The target is an HTH luxR-type domain-containing protein from Bacteroidota, possibly just one domain of it.

Target sequence: MNREKDVVPSIMGIDTQDIKMIELIAEGRTYSEISEELKVKPSKVETLRKLLISKTRTRNTASLVSFAYRYGLLKV

Starting minibinder: SNPPVSKEDFEKIKKLLKEIAKSNPKFPALFADLFLEDIKKKSPKELRAFYEFSKERAEESSNPGQKQNFNIAKKILKIVEQ

A model of the two together, with the target as the first chain:
């Protein structure tokens, strides 16, 4: 299948939705605000955050944001 | 194409990323390991998408990590598109 949506770019398995979530976290948005922006349930936000912490082998949300910034996942 | 990169090309990419991790403190060994786990499952077409994505981000940002990712993606693509 060659639709554009089926080829979602990623870096280390971290796709554009993941990057957007980390951006919103770094901006200090609440789970409710993140849920609305990403159009997912609030319970899904916590699940996604935990998966990202696990995938990046970071310890917590603060170190996840630091990882994302240092390794080029976030824009300046 | 749907098949992942060939075993031969994957070994070349692995050597490349391990060499970068040895010489660049901004690209630690863990980062190389995570890249390789992802690349192992990707087709050359998906690696071209990674290249295009990283090029776009490097053009939009002064973050050196994004320029680094673009340079890495470029080297990977050269290996798989020969």
């Amino acid at each position: 299948m060659n639709r554009e949506k089926d080829v979602v770019p990623s870096i280390m398995g971290i796709d554009t939705q993941d990057i957007k979530m980390i951006e919103l976290i770094a901006e200090g948005r609440t789970y409710s605000e993140i849920s609305e922006e990403l159009k997912v349930k609030p319970s899904k936000v916590e699940t996604l955050r935990k998966l990202l912490i696990s995938k990046t082998r970071t310890r917590n949300t603060a170190s996840l944001v630091s990882f994302a910034y240092r390794y080029g996942l976030l824009k300046v | 194409s749907n098949p992942p990169v060939s075993k031969e090309d994957f070994e070349k990419i692995k050597k490349l990323l391990k060499e970068i991790a040895k010489s660049n403190p901004k690209f630690p060994a863990l980062f190389a390991d995570l890249f390789l786990e992802d690349i192992k499952k990707k087709s050359p077409k998906e690696l071209r998408a990674f290249y295009e994505f990283s090029k776009e981000r490097a053009e939009e940002s002064s973050n050196p990590g994004q320029k680094q990712n673009f340079n890495i993606a470029k080297k990977i693509l050269k290996i798989v598109e020969q």

Every structure and binding effect described here is computed, and none is measured.

## Design 1

The binder's loops take three edits: K to L at position 26, P to L at 28 and N to R at 63. K26 grazes target Y71 and P28 rests against it, while N63 hydrogen-bonds to the backbone of target Y69 and L74 and touches V76.

These edits likely disfavor complex formation, and the start remains the best design so far. No reliable pose emerges. Losing proline's rigidity or asparagine's short-range hydrogen bonds could be responsible.

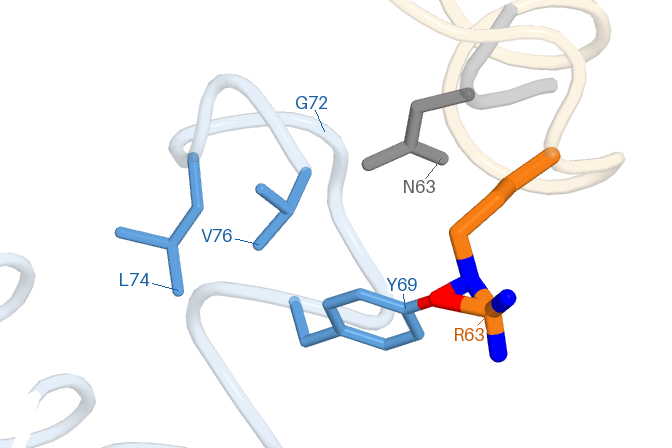
N to R at position 63 near target Y69, G72, L74 and V76, with the old side chain gray, the new one orange and target residues blue. These views use one predicted model apiece and draw its polar contacts as dashes; the text follows the consensus of the predictions, so the two can differ.

## Design 2

Helix 2 takes L to M at position 30 and D to P at 38. L30 lies against target R57. D38 contacts target M12 and G13 and hydrogen-bonds to the G13 backbone.

The predicted effect on binding is strongly negative, and the edits are dropped. The binder cannot be placed with confidence. Proline is the likelier cause, since it removes the hydrogen-bonding carboxylate and tends to break helices.

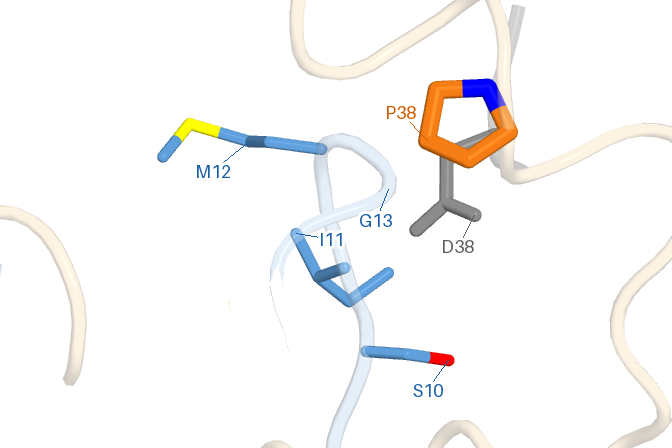
D to P at position 38, with target S10, I11, M12 and G13.

## Design 3

The edits are K to E at position 26, F to L at 27 and L to F at 34. K26 skims target Y71, F27 has no lasting target contact, and L34 in helix 2 packs against target M12.

The binder's modelled hold on the target is essentially unchanged, so the start stays. E26 and L27 make no stable contact, while F34 reaches beyond M12 to target T56, R57 and F67. There seems to be room for a ring here, although the broader contact brings no evident gain.

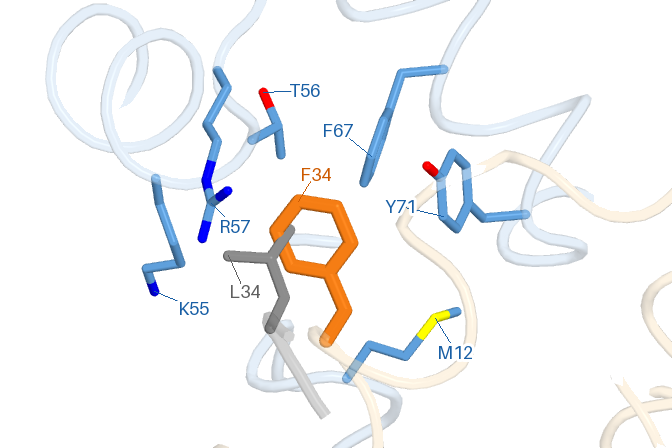
L to F at position 34, with target M12, K55, T56, R57, F67 and Y71.

## Design 4

This design has K to E at position 26, F to M at 35 and F to V at 50. K26 brushes target Y71. F35 in helix 2 covers target I11 and M12, and F50 in helix 3 also meets I11.

Against the start, this variant roughly ties on predicted affinity and is not kept. E26 is off the target, M35 packs against Y71 instead, and V50 only grazes target S10. Neither phenylalanine appears indispensable, perhaps because new packing offsets what is lost.

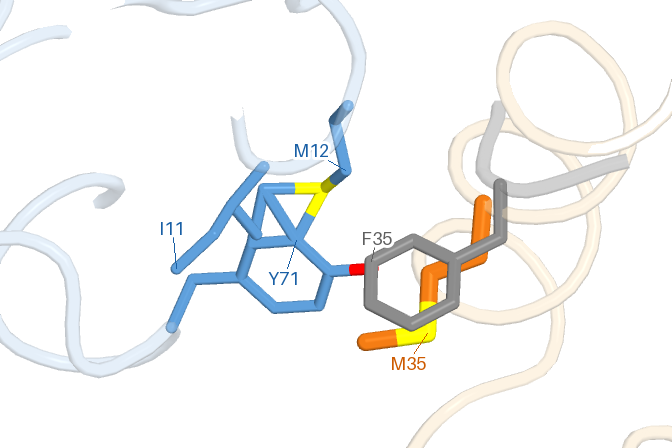
F to M at position 35, with target I11, M12 and Y71.

## Design 5

The edits are F to W at position 35, F to W at 53 and Q to T at 66. F35 sits on target I11 and M12, and F53 in helix 3 on target P9, I11, T16 and I19. Q66 in helix 4 touches target G72 and hydrogen-bonds to the backbone of G72 and L74.

Together the edits likely favor complex formation, and this becomes the best design so far. W35 keeps its partners and adds packing and a hydrogen bond with target Y71. W53 covers the same patch as before, and T66 retains G72 without the hydrogen bonds. Elsewhere, binder L34 gains target R57, and K42 and F50 make new contacts with target S10, while P28, F31 and N63 lose some packing. The larger indole rings may fill these mostly nonpolar surfaces better, though no edit can be credited alone.

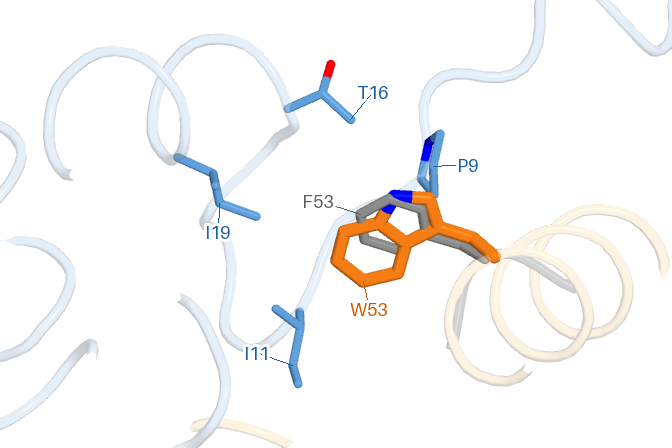
F to W at position 53, with target P9, I11, T16 and I19.

## Design 6

The edits are K to R at position 45 and N to S at 69. K45 in helix 3 has no regular target partner. N69 in helix 4 touches target I11 and hydrogen-bonds to the backbone of target Y71.

The computed effect on binding is sharply negative, so design 5 stands. R45 reaches target E4, and binder N63 gains packing with target Y69. S69 keeps the hydrogen bond but loses I11. Serine may be too short to serve both partners, though the contacts hardly explain so large a drop.

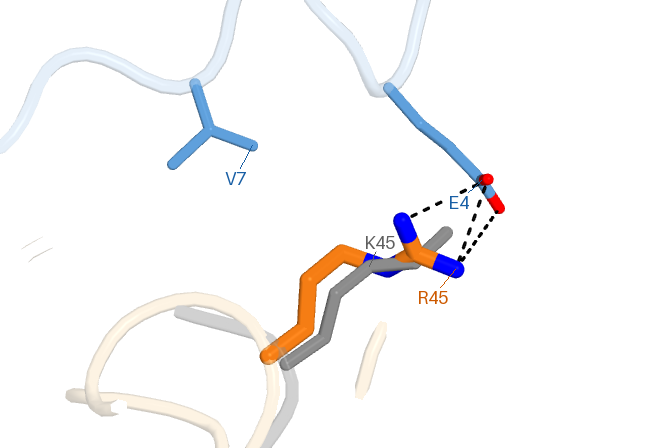
K to R at position 45, with target E4 and V7.

## Design 7

This design carries D to E at position 38 and R to G at 57. D38 hydrogen-bonds to target S10 and the backbone of M12 and G13. Binder R57 in helix 3 hydrogen-bonds to the backbone of target L73 and lies along K75, despite their like charges.

With these edits the predicted hold loosens, and neither is kept. E38 still touches M12 and G13 but makes none of the hydrogen bonds, and G57 scarcely reaches K75. Packing shifts too, with binder L34 leaving target M12 and R57 for Y71, and W35 losing I11. Glutamate is probably too long for aspartate's geometry, while glycine removes a side-chain anchor and may weaken the helix.

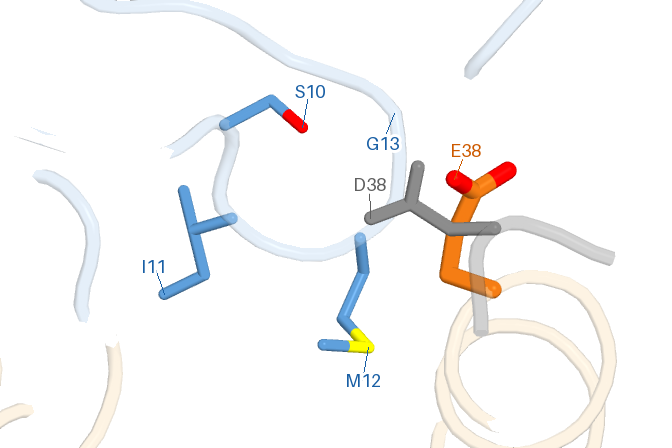
D to E at position 38, with target S10, I11, M12 and G13.

## Design 8

The edits are F to Y at position 31, E to R at 46 and R to K at 57. F31 in helix 2 meets target F67 and Y71, and E46 in helix 3 touches target V7. Binder R57 engages target K75 and the L73 backbone.

Against the best design so far, this variant loses heavily on predicted affinity and is set aside. It has no dependable pose, so the cause is uncertain. Tyrosine may push a hydroxyl into a nonpolar contact, position 46 reverses its charge, and lysine may not reproduce arginine's hydrogen bonding.

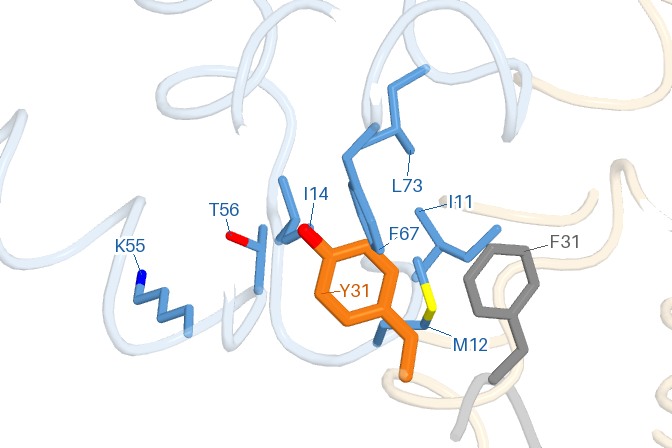
F to Y at position 31, laid onto the earlier design's pose, with target I11, M12, I14, K55, T56, F67 and L73.

## Design 9

The edits are A to D at position 49, R to L at 57 and N to Y at 69. A49 in helix 3 sits against target V7. Binder R57 and N69 hydrogen-bond to the backbone of target L73 and Y71 and touch K75 and I11, respectively.

This combination likely disfavors complex formation by a wide margin, and design 5 stays. The model settles on no clear pose. Each edit is a plausible cause: aspartate brings charge to a valine, leucine cannot hydrogen-bond through its side chain, and tyrosine is much bulkier than asparagine.

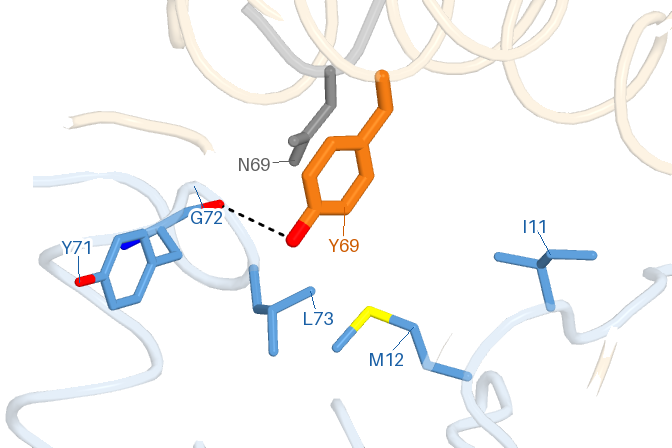
N to Y at position 69, with target I11, M12, Y71, G72 and L73.

## Design 10

Helix 3 takes E to I at position 46 and A to T at 49. Both original residues contact target V7.

The expected effect on binding is strongly negative, and both edits are discarded. Again no trustworthy pose is found. Isoleucine and threonine branch close to the backbone, so they may crowd V7 or destabilize the helix.

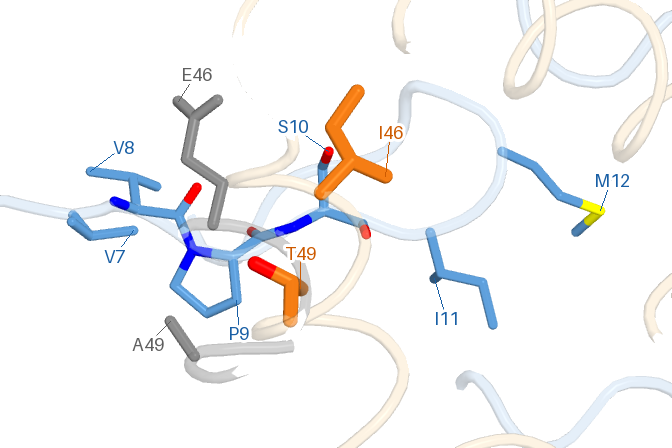
E to I at position 46 and A to T at 49, laid onto the earlier design's pose, with target V7 through M12.

## Design 11

The edits are F to V at position 31 and F to L at 50. F31 packs against target F67 and Y71, and F50 against target S10 and I11.

With this pair the modelled hold tightens greatly, making it the best design so far. V31 keeps only Y71, and L50 only I11. Elsewhere, binder P28 regains target Y71, W53 adds target S10, and binder R57 adds a hydrogen bond to the target's G72 backbone. D38 and K42 each lose a backbone hydrogen bond. The smaller side chains may let the helices settle more snugly around the tryptophans, but their separate shares are unknown.

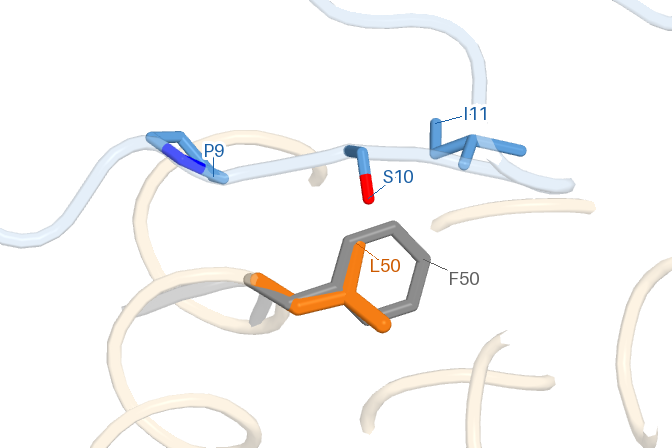
F to L at position 50, with target P9, S10 and I11.

## Design 12

The edits are K to L at position 26, D to E at 33 and G to A at 65. All three original residues are peripheral: K26 grazes target Y71, D33 in helix 2 grazes target R57, and G65 in helix 4 skims target R70, Y71 and G72.

Against design 11, the variant about ties on computed affinity and is not adopted. L26 remains marginal, E33 forms a salt bridge with target R57, and A65 packs against Y71. The bridge may add little because binder E37 already pairs with that arginine.

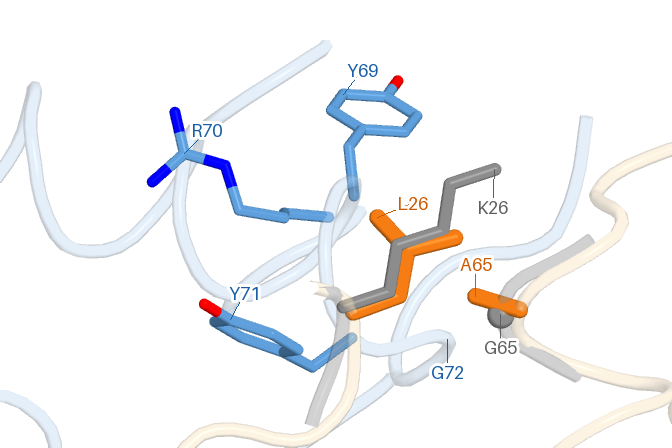
G to A at position 65 and K to L at 26, with target Y69, R70, Y71 and G72.

## Design 13

This design has A to E at position 29 and G to A at 65. A29 in helix 2 stays clear of the target, and G65 lightly brushes target R70 to G72.

The edits likely leave complex formation unaffected, so design 11 stands. E29 finds no partner, and A65 again meets target Y71. The added methyl seems to fit while burying too little surface to matter.

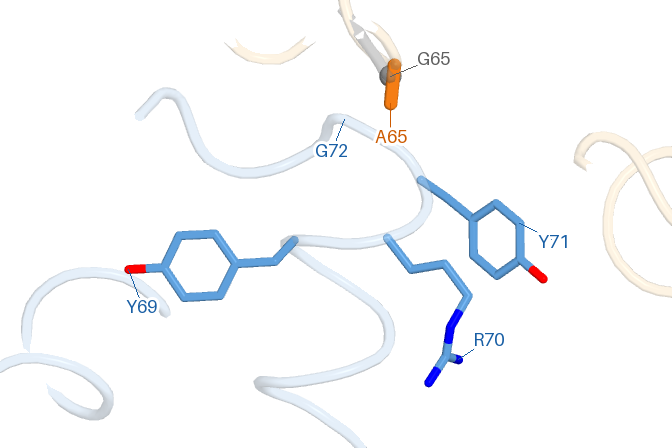
G to A at position 65, with target Y69, R70, Y71 and G72.

## Design 14

Helix 2 takes L to K at position 34 and W to F at 35. L34 now contacts target M12, T56, R57 and F67, and W35 lies on target I11 and M12.

The predicted effect on binding is negative, and the edits are dropped. Both positions keep their partners, and K34 adds a hydrogen bond to the target's T56 backbone. Binder D38 and K45 also gain contacts. However, K34 puts a positive charge near target R57 in a partly nonpolar site, which may outweigh these gains. The smaller ring at 35 could contribute as well.

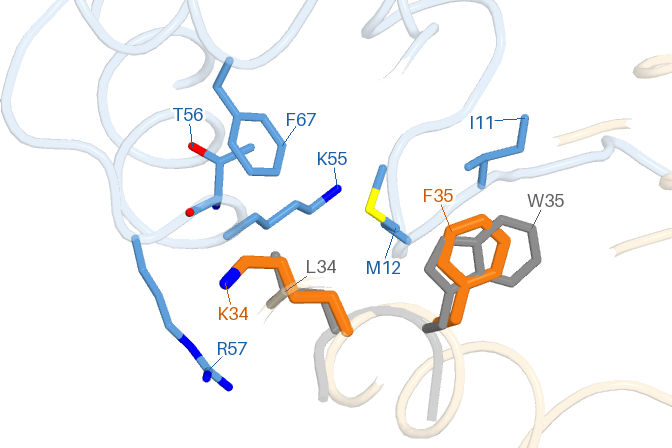
L to K at position 34 and W to F at 35, with target I11, M12, K55, T56, R57 and F67.

## Design 15

The edits are K to L at position 26 and G to A at 65. Both original residues sit at the fringe of the interface, near target Y71.

The expected hold on the target is about the same, and design 11 stays. A65 packs against Y71, while L26 hardly reaches it. The similar result in design 12 suggests that its extra edit at position 33 matters little.

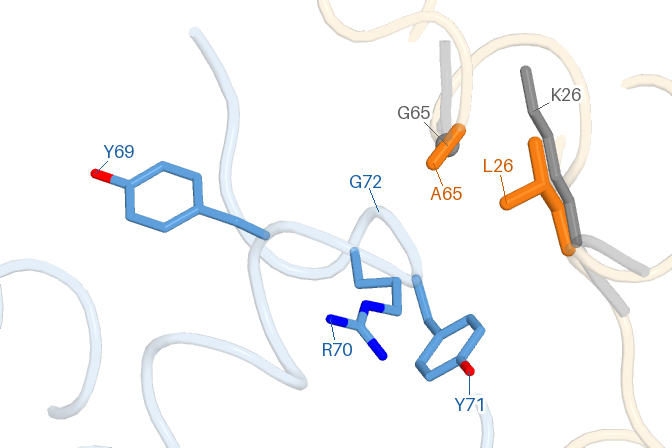
G to A at position 65 and K to L at 26, with target Y69, R70, Y71 and G72.

## Design 16

This design pairs K to L at position 26 with I to V at 72. K26 skims target Y71, and I72 in helix 4 has no persistent target contact.

Against the best design so far, it effectively ties on predicted affinity and is not kept. L26 brushes target R70 and Y71, V72 stays off the target, and binder V31 picks up target F67. Both edits are probably too peripheral to change much.

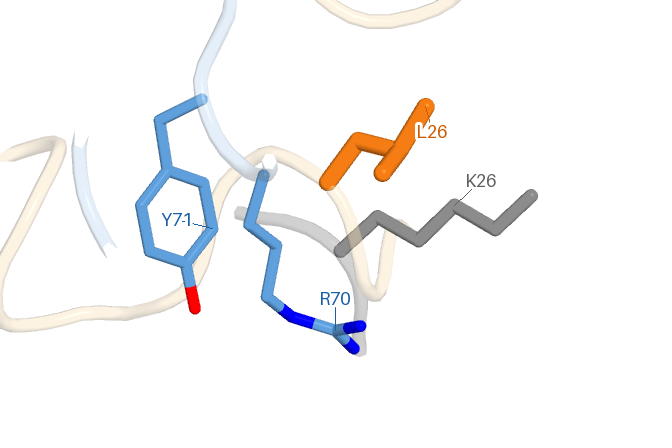
K to L at position 26, with target R70 and Y71.

## Design 17

The edits are S to T at position 23 and K to L at 26. S23 in helix 1 does not engage the target, and K26 just reaches target Y71.

The pair likely has little effect on complex formation, and design 11 remains. T23 makes no contact and L26 stays marginal. Binder R57 loses its hydrogen bond to the target's G72 backbone, which therefore seems dispensable. The repeated tolerance of L26 suggests that the loss in design 1 comes from position 28 or 63.

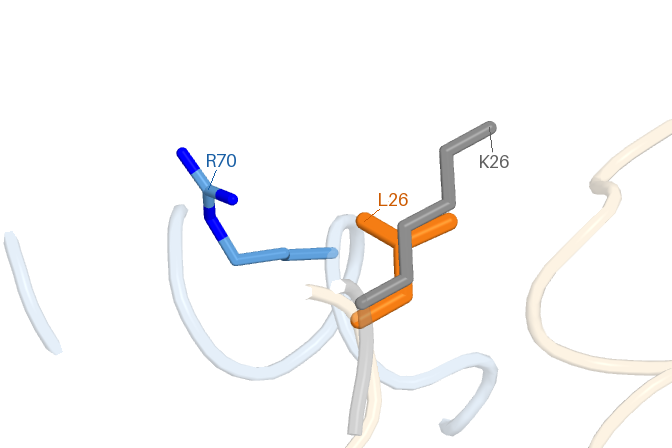
K to L at position 26, with target R70.

## Design 18

Helix 3 takes E to D at position 46 and E to D at 60. E46 touches target V7, and E60 forms a salt bridge with target K75.

The computed effect on binding is roughly neutral, and the edits are not carried forward. D46 largely withdraws from V7, D60 keeps the salt bridge, and binder R57 again loses its bond to target G72. Acidic character may matter more than length at these two positions.

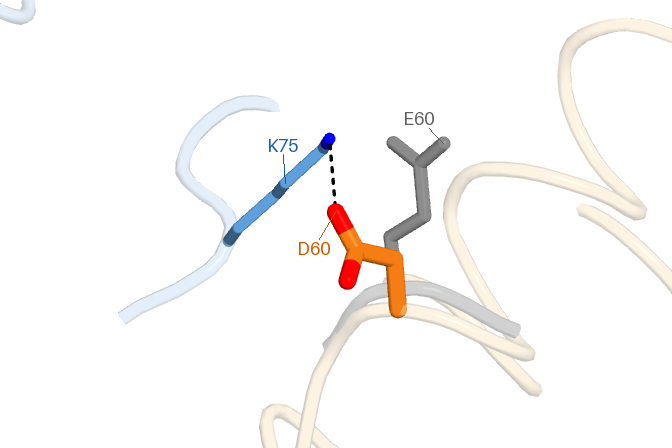
E to D at position 60, with target K75.

## What the predictions favor

The best design overall is design 11, with a confidently modelled interface and far better predicted binding than the start. It carries F to V at position 31, F to W at 35, F to L at 50, F to W at 53 and Q to T at 66.

Final sequence: SNPPVSKEDFEKIKKLLKEIAKSNPKFPALVADLWLEDIKKKSPKELRALYEWSKERAEESSNPGTKQNFNIAKKILKIVEQ

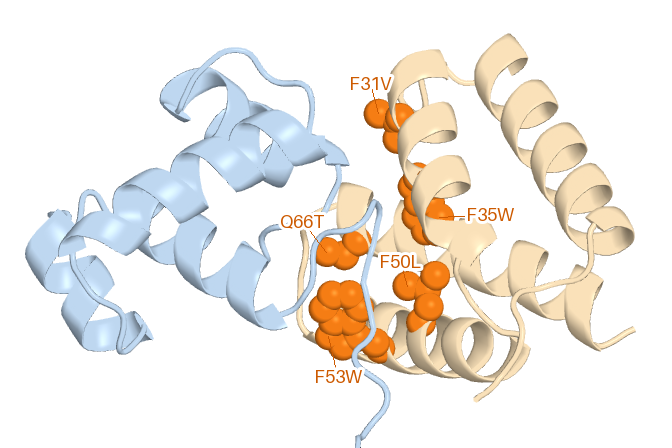
The whole final complex, with the target pale blue, the binder pale orange and side chains that differ from the start as orange spheres.

The predictions favor a nonpolar face that mixes large and modest side chains. Binder W35 covers target I11 and M12, and W53 spans the target surface from P9 to I19. Beside them, the smaller V31 and L50 meet target Y71 and I11. Position 34 suits an uncharged hydrophobe such as leucine against target M12, T56, R57 and F67, and position 49 suits alanine against target V7. Most of these preferences are inferred from combined edits.

Around that face, the predictions favor keeping the polar anchors. Binder D38 hydrogen-bonds to target S10 and G13, while binder R57, N63 and N69 bond to the target backbone between Y69 and L74. Acidic residues at binder positions 37 and 60 pair with target R57 and K75, and position 46 tolerates either acid. Edits at binder positions 23, 26, 29, 33, 65 and 72 make little predicted difference.

The changes to avoid are those found in designs predicted to bind more weakly: replacing binder D38, R57 or N69, changing P28 and N63 together, placing tyrosine at 31 or lysine at 34, putting arginine or isoleucine at 46, and enlarging A49.